How do you grip a protein whose surface is crowded with carboxylates? The target here, a tetratricopeptide repeat protein, mixes aspartates and glutamates with exposed aromatic and aliphatic side chains. A partner has to cover the greasy patches while compensating any polar group it takes away from water.

The target sequence: MEPTELPDDIYEQIESLSEAGNECSDDDDFEGAIENWRRALALLPEPQLDWVAATWLYASLGDAYYQSADFEMAKDALFTALNCPEGQGNPFIHYMLGKTLLRLDDAGAIDELLRAYMLDGVDIFDGDEDEGPDCLQLLQDRGLVDE

The starting design, a three-helix minibinder of 94 residues: RRRERFEELYFLRGDREERRRLRLELVKRILRRMRRFAKLIVRHGLPDDFNELFNRIKDFAYEIFSGFPEYLEQFRELVEDFFERMERYRRRRE

Predicted complex (target, then binder):
Amino acid sequence: MEPTELPDDIYEQIESLSEAGNECSDDDDFEGAIENWRRALALLPEPQLDWVAATWLYASLGDAYYQSADFEMAKDALFTALNCPEGQGNPFIHYMLGKTLLRLDDAGAIDELLRAYMLDGVDIFDGDEDEGPDCLQLLQDRGLVDE
Amino acid sequence: RRRERFEELYFLRGDREERRRLRLELVKRILRRMRRFAKLIVRHGLPDDFNELFNRIKDFAYEIFSGFPEYLEQFRELVEDFFERMERYRRRRE
Repeated sequence: MEPTELPDDIYEQIESLSEAGNECSDDDDFEGAIENWRRALALLPEPQLDWVAATWLYASLGDAYYQSADFEMAKDALFTALNCPEGQGNPFIHYMLGKTLLRLDDAGAIDELLRAYMLDGVDIFDGDEDEGPDCLQLLQDRGLVDE
Repeated sequence: RRRERFEELYFLRGDREERRRLRLELVKRILRRMRRFAKLIVRHGLPDDFNELFNRIKDFAYEIFSGFPEYLEQFRELVEDFFERMERYRRRRE
């Protein structure tokens, strides 16, 4: 694949499907969100994982799988997002992966939560009213942050 | 909400110079947090697993700073200072 940009018609379709997925997710319809985001991924030219859109879509899938308590699928999607462009610099991906690994009792959870903290500070935790405080407390209890 | 912050990172608007300024500001904050992390590890008197954790987070940070030469050198200095402090700490422990 020589172009670094998506063709306009493909980009527009992905954007439309991505927004439809967002709307489903906002309504707690995670099955619908996953369907729309998978369809958007299918439009990406090969290699699919070389596109910035893939990073965003796999991170979104990871979120939807997490909200559906499908933690193995969430882990797979979030690891895939980390291997896509700009994925390692995205605090949301690291935060969601950290939470997913906690649910799976995986020792790597602390590393991912700390990476999210390094990238975004307390803001990534404050944005999660439900689980953010407990996740930040884990880092505080281990003496890894002084918040 | 959390996903919306991700979208802002990927759909940055404005010209190229404005986007570079915003990214440099974020990198500066990351460097500050890395300095605080290094100080906390020294203060806690270093369980063996903290050295391994510091190295993993150090490697992560090098990847992030690789696109920002002016901050990459500052980070190298931070890492060198950390290990020099650790070496002096171990010698005085006796």

Every structure and outcome here is a computed prediction, untested at the bench. Each step applies mutations to the current lead, the best binder so far.

We begin with R2N/E7D/F37V. The binder's Arg2 pairs with target Asp128 and touches Phe92, its Glu7 meets target Asn22 and Trp56, and its Phe37 rests on target Leu114 and Met118. Is this variant predicted to be a weaker or stronger partner?

Result: Much weaker, it appears. No reliable pose emerges. All three side chains shrink and may fall short of their partners, but the blame cannot be divided.

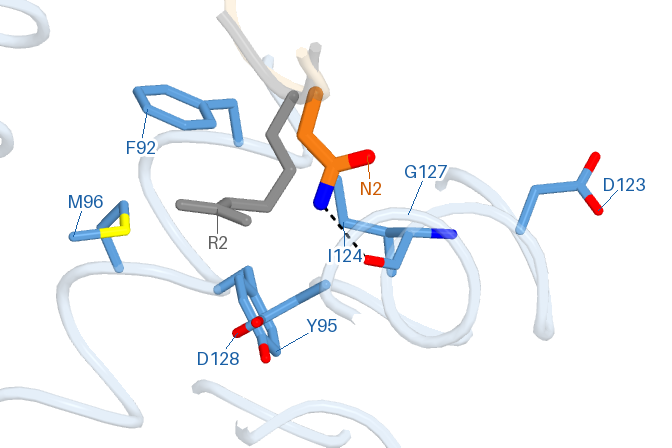
R2N near target Phe92 and Asp128, with the old side chain gray, the new one orange and target residues blue. These views use one predicted model apiece and draw its polar contacts as dashes; a bond that most other predictions lack is treated as absent in the text.

R2P/R3E/F60W revisits Arg2 and also replaces Arg3, which bonds to target Asn22 and Asp63, and Phe60, which lies against target His94, Arg115 and Leu119. Is predicted affinity enhanced?

Result: No, comparable, so the lead stays. Binder Pro2 keeps only target Phe92 and Glu3 finds no lasting partner, while Trp60 hydrogen-bonds to target Gln88 and His94. Gains and losses may cancel.

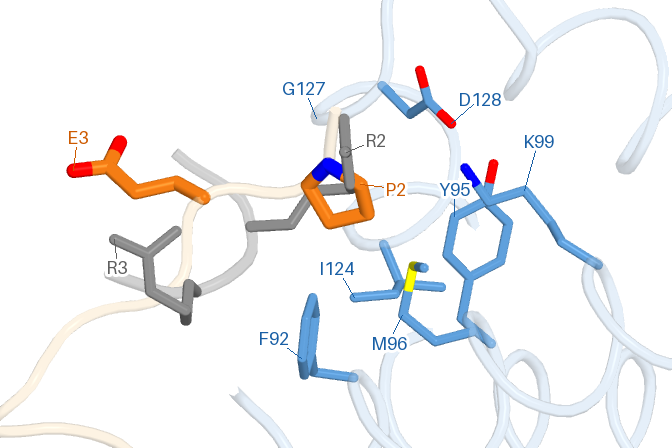
R2P and R3E, with target Phe92, Lys99 and Asp128.

Does F60W alone, enlarging the ring beside target His94, Arg115 and Leu119, weaken or strengthen modelled binding?

Result: It strengthens it, giving a new lead. Binder Trp60 retains the old packing, reaches target Met118 and hydrogen-bonds to Gln88 and His94. An indole offers both a broad face and an NH donor, which probably suits this partly polar patch. The previous step's other two mutations evidently offset the benefit.

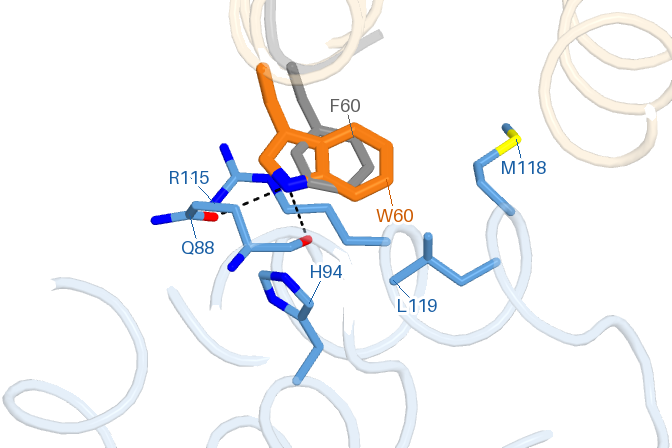
F60W among target Gln88, His94, Arg115, Met118 and Leu119.

R5K/R23M/L40F alters two arginines, paired with target Asp120 and Glu86 respectively, and a leucine lying on target Val145 and Asp146. How does predicted binding compare with the current lead's?

Result: It is worse. Binder Lys5 preserves its salt bridge, Met23 only grazes target Glu86, and Phe40 shifts toward target Gly143 and Leu144. The lost ion pair is a plausible cost, though the bulkier ring could contribute.

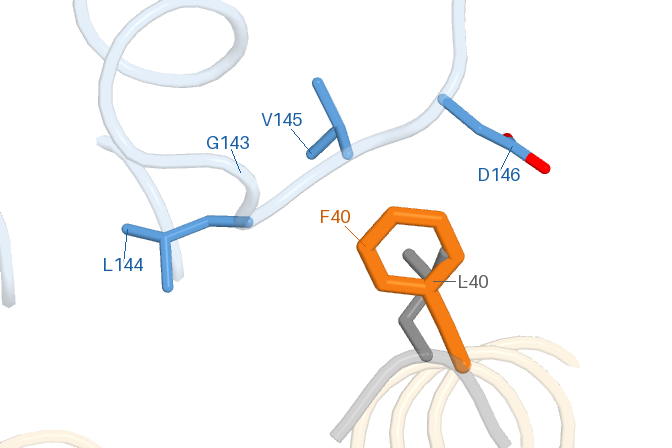
L40F beside target Gly143 through Asp146.

In E4N/R36Y/R56Y, the outgoing Glu4 hydrogen-bonds to target Asn22, Arg36 pairs with target Asp146 and Glu147, and Arg56 pairs with target Asp111. Does the model expect a weaker or stronger partner?

Result: Far weaker, with no dependable pose. Losing salt bridges on two helices at once may be too much, but no single mutation is isolated.

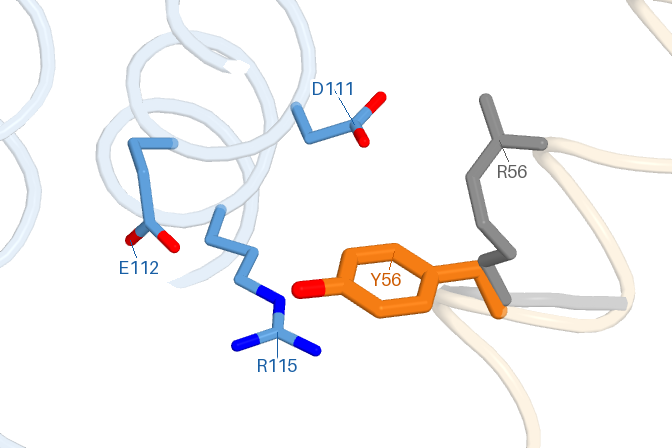
R56Y near target Asp111, Glu112 and Arg115.

R3Y/L9N/I57Q replaces Arg3, which bonds to target Asn22, Ser60 and Asp63; Leu9, which has no regular partner; and Ile57, which touches target Leu114 and Arg115. Does computed affinity rise?

Result: No, it is similar, and the lead is unchanged. Binder Tyr3 holds only target Phe92. New hydrogen bonds, from Asn9 to target Trp56 and from Gln57 to target Asp111 and Arg115, may compensate.

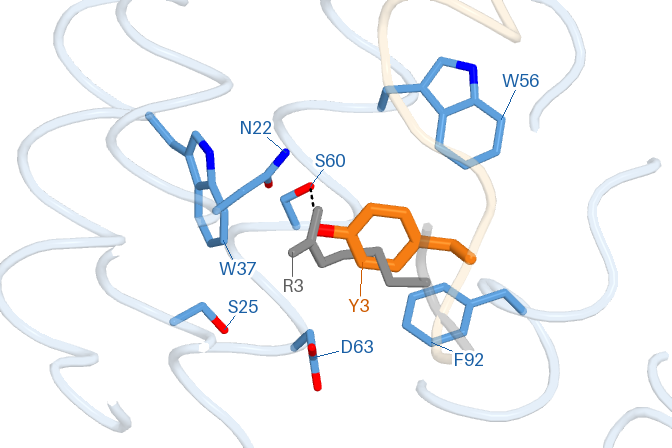
R3Y with target Asn22, Trp37, Ser60, Asp63 and Phe92.

L12S/G14L/R56N changes two loop residues that make no sustained contact, plus the arginine paired with target Asp111. Should binding weaken or strengthen in the prediction?

Result: It strengthens, and all three mutations carry forward. Binder Asn56 hydrogen-bonds to target Asp111 and nestles against it, so a positive charge is apparently optional here. Ser12 just brushes target Tyr11, and Leu14 stays clear. The gain might come from the small amide or from a reshaped loop.

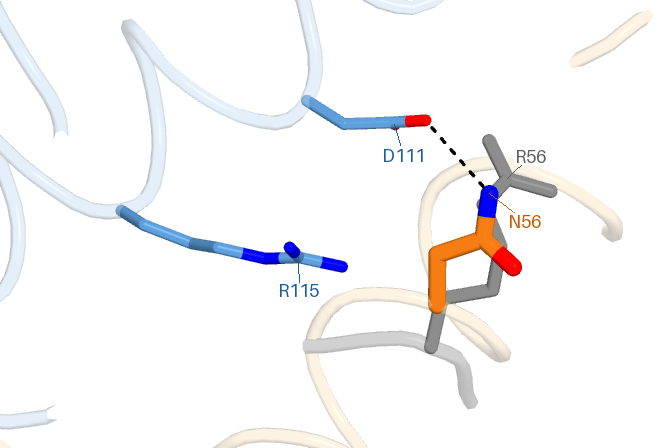
R56N beside target Asp111 and Arg115.

Next is F11Y/L26R/W60R. The binder's Phe11 sits among target Tyr11, Ile14, Ala53 and Trp56, its Leu26 touches target Gly89 and Leu119, and its Trp60 bonds to target Gln88 and His94. How does modelled binding compare?

Result: It is much worse, and no trustworthy pose remains. Two arginines replace side chains that covered target Leu119, one of them also next to target Arg115. Buried charge and repulsion are likely suspects.

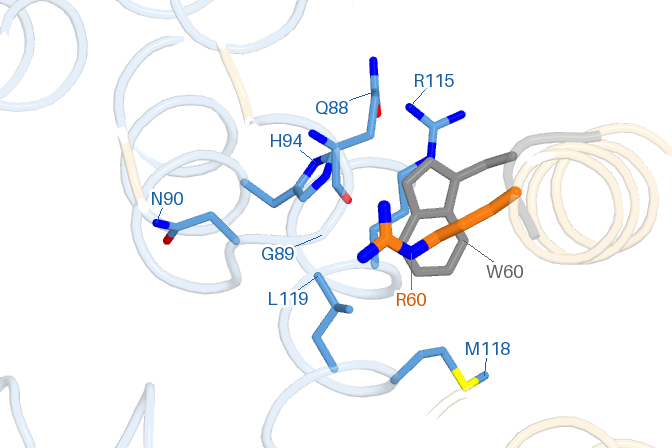
W60R laid onto the earlier design's pose, with target Gln88, His94, Arg115 and Leu119.

F11L/R19H/E63D swaps that same phenylalanine, along with Arg19 and Glu63, which only skim target Val52 and Gln88 respectively. Is the predicted partnership weaker or stronger?

Result: Apparently neither, so the lead stands. Binder Leu11 covers less but keeps target Ala53 and Trp56, His19 hydrogen-bonds to target Glu86, and Asp63 loses touch. Leucine may be greasy enough for the pocket, or the histidine may make up a shortfall.

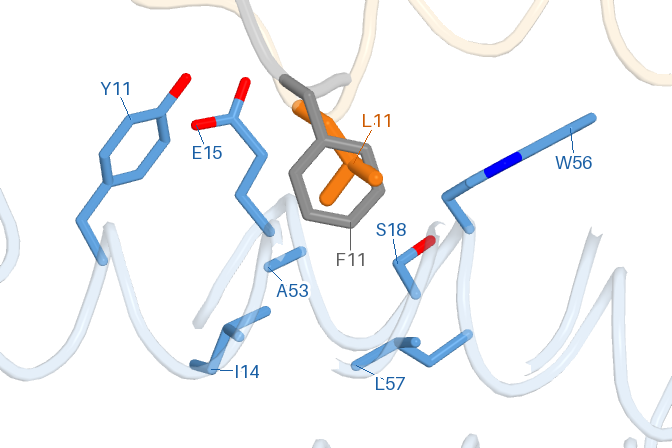
F11L among target Tyr11, Ile14, Ala53 and Trp56.

E7W/R23I/R29F puts hydrophobic groups in place of Glu7, which hydrogen-bonds to target Ser18 and Asn22; Arg23, paired with target Glu86; and Arg29, at the fringe of target Met118 and Leu119. Is modelled affinity enhanced?

Result: No, sharply diminished, and the pose becomes uncertain. Lost polar bonds and crowding by the new rings are both possible causes. This is the second setback involving removal of binder Arg23.

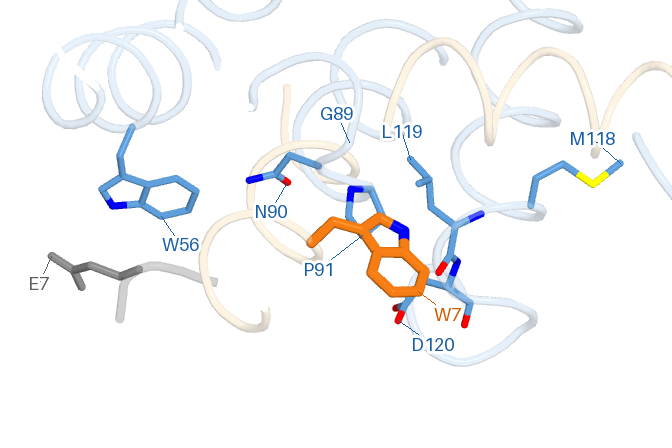
E7W laid onto the earlier design's pose, with target Trp56, Asn90, Pro91 and Leu119.

R3F targets only Arg3, which bonds to target Asn22, Ser60 and Asp63 while lying along Trp37, Trp56 and Phe92. Does it weaken or strengthen predicted binding?

Result: It weakens it. Binder Phe3 packs against target Ala59, Ser60, Asp63 and Phe92, but makes none of the polar bonds. Arginine seems to do two jobs here, packing and bonding. Glutamate and tyrosine broke even only alongside potentially helpful mutations.

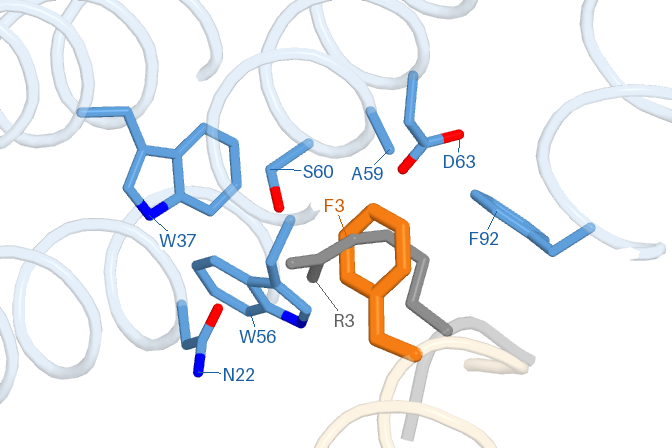
R3F with target Asn22, Ala59, Ser60, Asp63 and Phe92.

E8M/R29N/I57Q changes Glu8, which has no stable contact; Arg29, barely reaching target Met118 and Leu119; and Ile57, packed against target Leu114, Arg115 and Met118. How does computed binding compare with the lead's?

Result: It is better, and the trio joins the lead. Binder Asn29 hydrogen-bonds to the backbone of target Leu119, while Gln57 bonds to target Asp111 and Arg115 and still touches Leu114. Met8 remains unengaged. An amide can both donate and accept, a plausible match for neighboring opposite charges, though the credit belongs to the set.

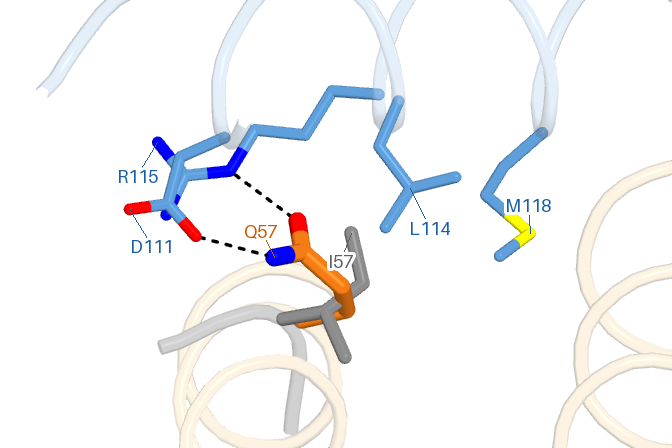
I57Q among target Asp111, Leu114, Arg115 and Met118.

R2E reverses the charge of Arg2, which now touches target Asp128 and hydrogen-bonds to the backbone of Gly127. Is the variant a weaker or stronger partner in the model?

Result: Stronger, it appears, and it becomes the lead. Binder Glu2 leans on target Phe92 and Gly127, despite the like charge of target Asp120 nearby. These contacts do not explain the gain. One possibility is that an acid stabilizes the positive end of an arginine-rich helix.

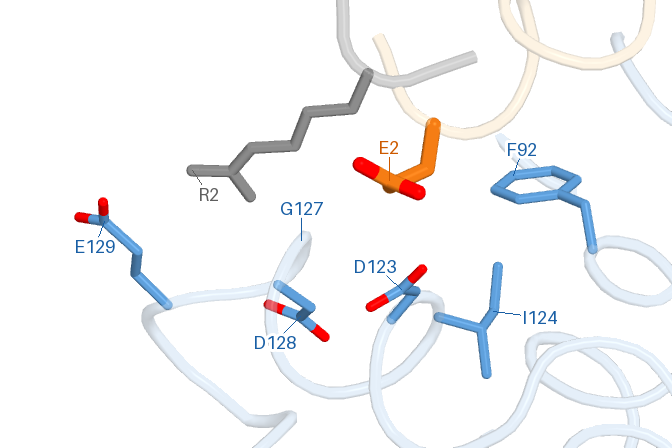
R2E near target Phe92, Gly127 and Asp128.

F11V/R16Q/F50W replaces Phe11, in its pocket by target Ile14, Ala53 and Trp56; Arg16, paired with the target's Glu2 and Glu5; and Phe50, on target Gly143 and Leu144. Does predicted affinity improve?

Result: No, it drops. Binder Val11 hardly reaches target Tyr11, Gln16 loses both salt bridges, and Trp50 finds no additional partners. The vacated pocket and the missing charge could each matter.

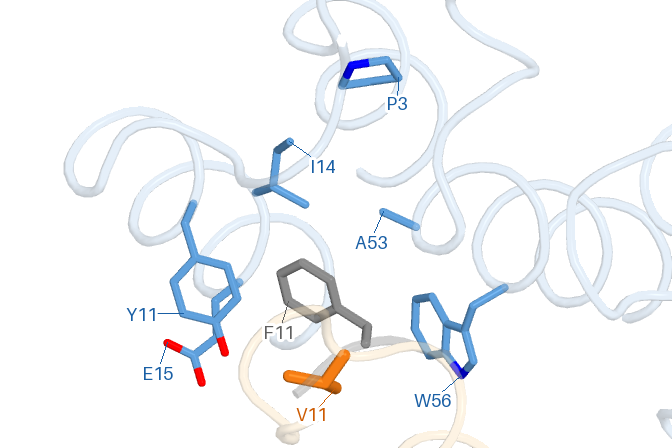
F11V with target Tyr11, Ile14, Ala53 and Trp56.

F11Y alone adds a hydroxyl to the ring that contacts target Pro3, Tyr11, Ile14, Glu15, Ala53 and Trp56. Does modelled binding weaken or strengthen?

Result: It weakens. The binder's Tyr11 keeps a backbone hydrogen bond to the target's Tyr11 but packs only against target Ser18 and Ala53. The hydroxyl probably fits this largely nonpolar pocket poorly and displaces the ring.

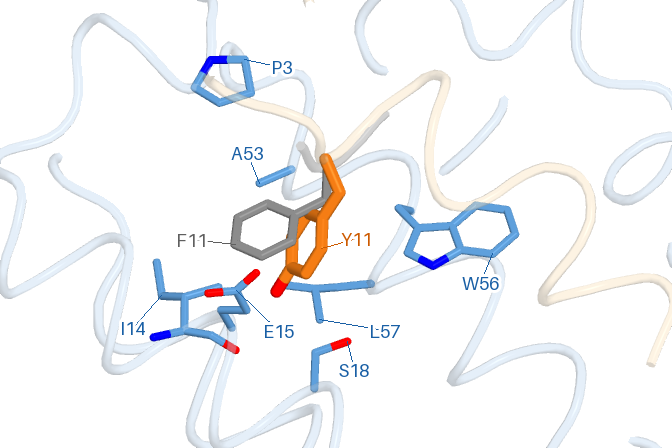
F11Y with target Ile14, Ser18, Ala53 and Trp56.

I30Y puts an aromatic ring where Ile30 rests on target Leu119. How does the variant's expected binding compare?

Result: It is far worse. Binder Tyr30 touches both target Met118 and Leu119, yet binder Phe11 loses its packing on target Pro3 and Tyr11. The local contacts hardly account for such a fall; the larger ring may lever the binder out of position.

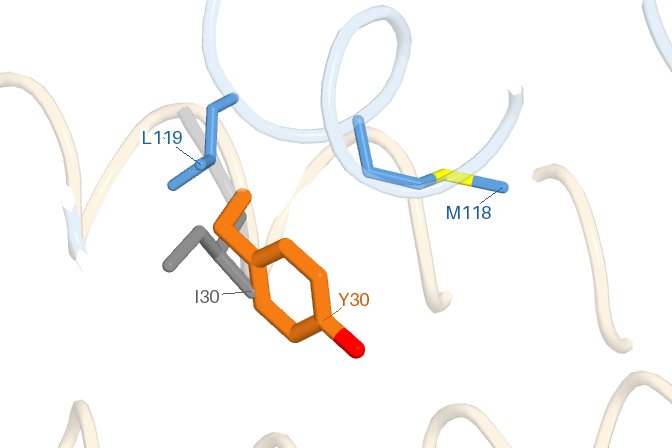
I30Y beside target Met118 and Leu119.

R19Q neutralizes Arg19, which now bridges the target's Glu2 and Glu86. Is the predicted partner weaker or stronger?

Result: Weaker, it seems. Binder Gln19 makes no persistent contact, and binder Tyr10 stops packing on target Glu86. Reach and polar bonding probably both count. Histidine, tolerated earlier when this arginine was less engaged, could still bond to Glu86.

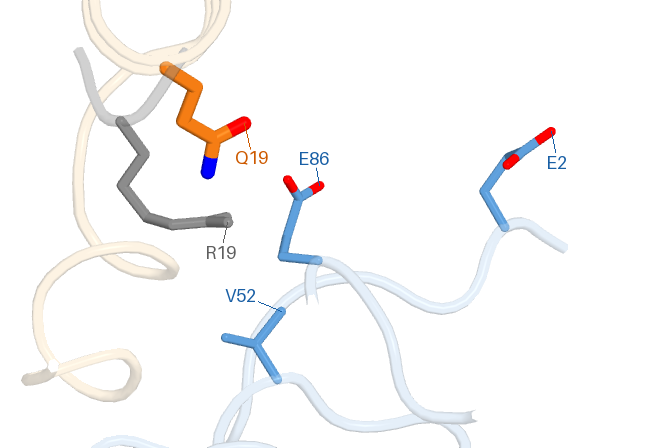
R19Q with target Glu2, Val52 and Glu86.

The best design overall is therefore the lead produced by R2E. It carries R2E/E8M/L12S/G14L/R29N/R56N/I57Q/F60W, has a confidently modelled interface and is predicted to bind far better than the start.

Its sequence: RERERFEMLYFSRLDREERRRLRLELVKNILRRMRRFAKLIVRHGLPDDFNELFNNQKDWAYEIFSGFPEYLEQFRELVEDFFERMERYRRRRE

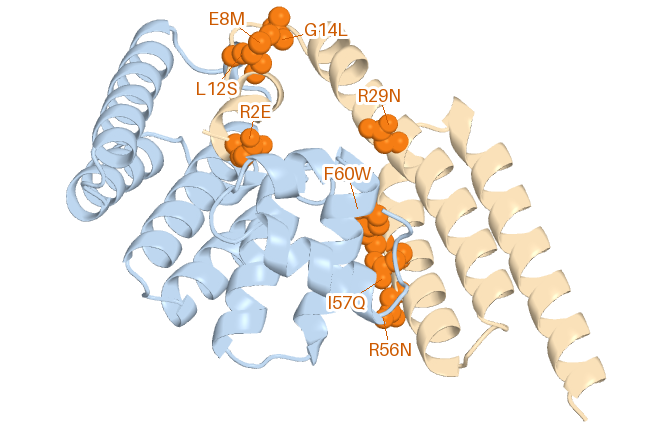
The whole final complex, with the target pale blue, the binder pale orange and side chains that differ from the start as orange spheres.

What does this target want? The predictions favor well-fitted hydrophobic anchors: binder Phe11 against target Ile14, Ala53 and Trp56, a compact Ile30 on target Leu119, and Trp60, which both packs and hydrogen-bonds around target Gln88 and His94. Binder Phe6 and Tyr10 add aromatic contacts, while Phe37, Leu40, Phe50 and Leu53 gather around target Leu144, though none of these was tested alone.

They also favor arginine where it reaches carboxylates, most clearly at binder positions 3 and 19, and probably at 16, 23 and 36. Elsewhere, positive charge looks dispensable. Glutamate does better at position 2, and amides at 29, 56 and 57 arrived in improving combinations, bonding to the target's Leu119 backbone, Asp111 and Arg115. The changes to avoid, by these predictions, are tyrosine at 11 or 30, an aromatic in place of Arg3 and, less certainly, valine at 11 or new charges on the hydrophobic patch around target Leu119.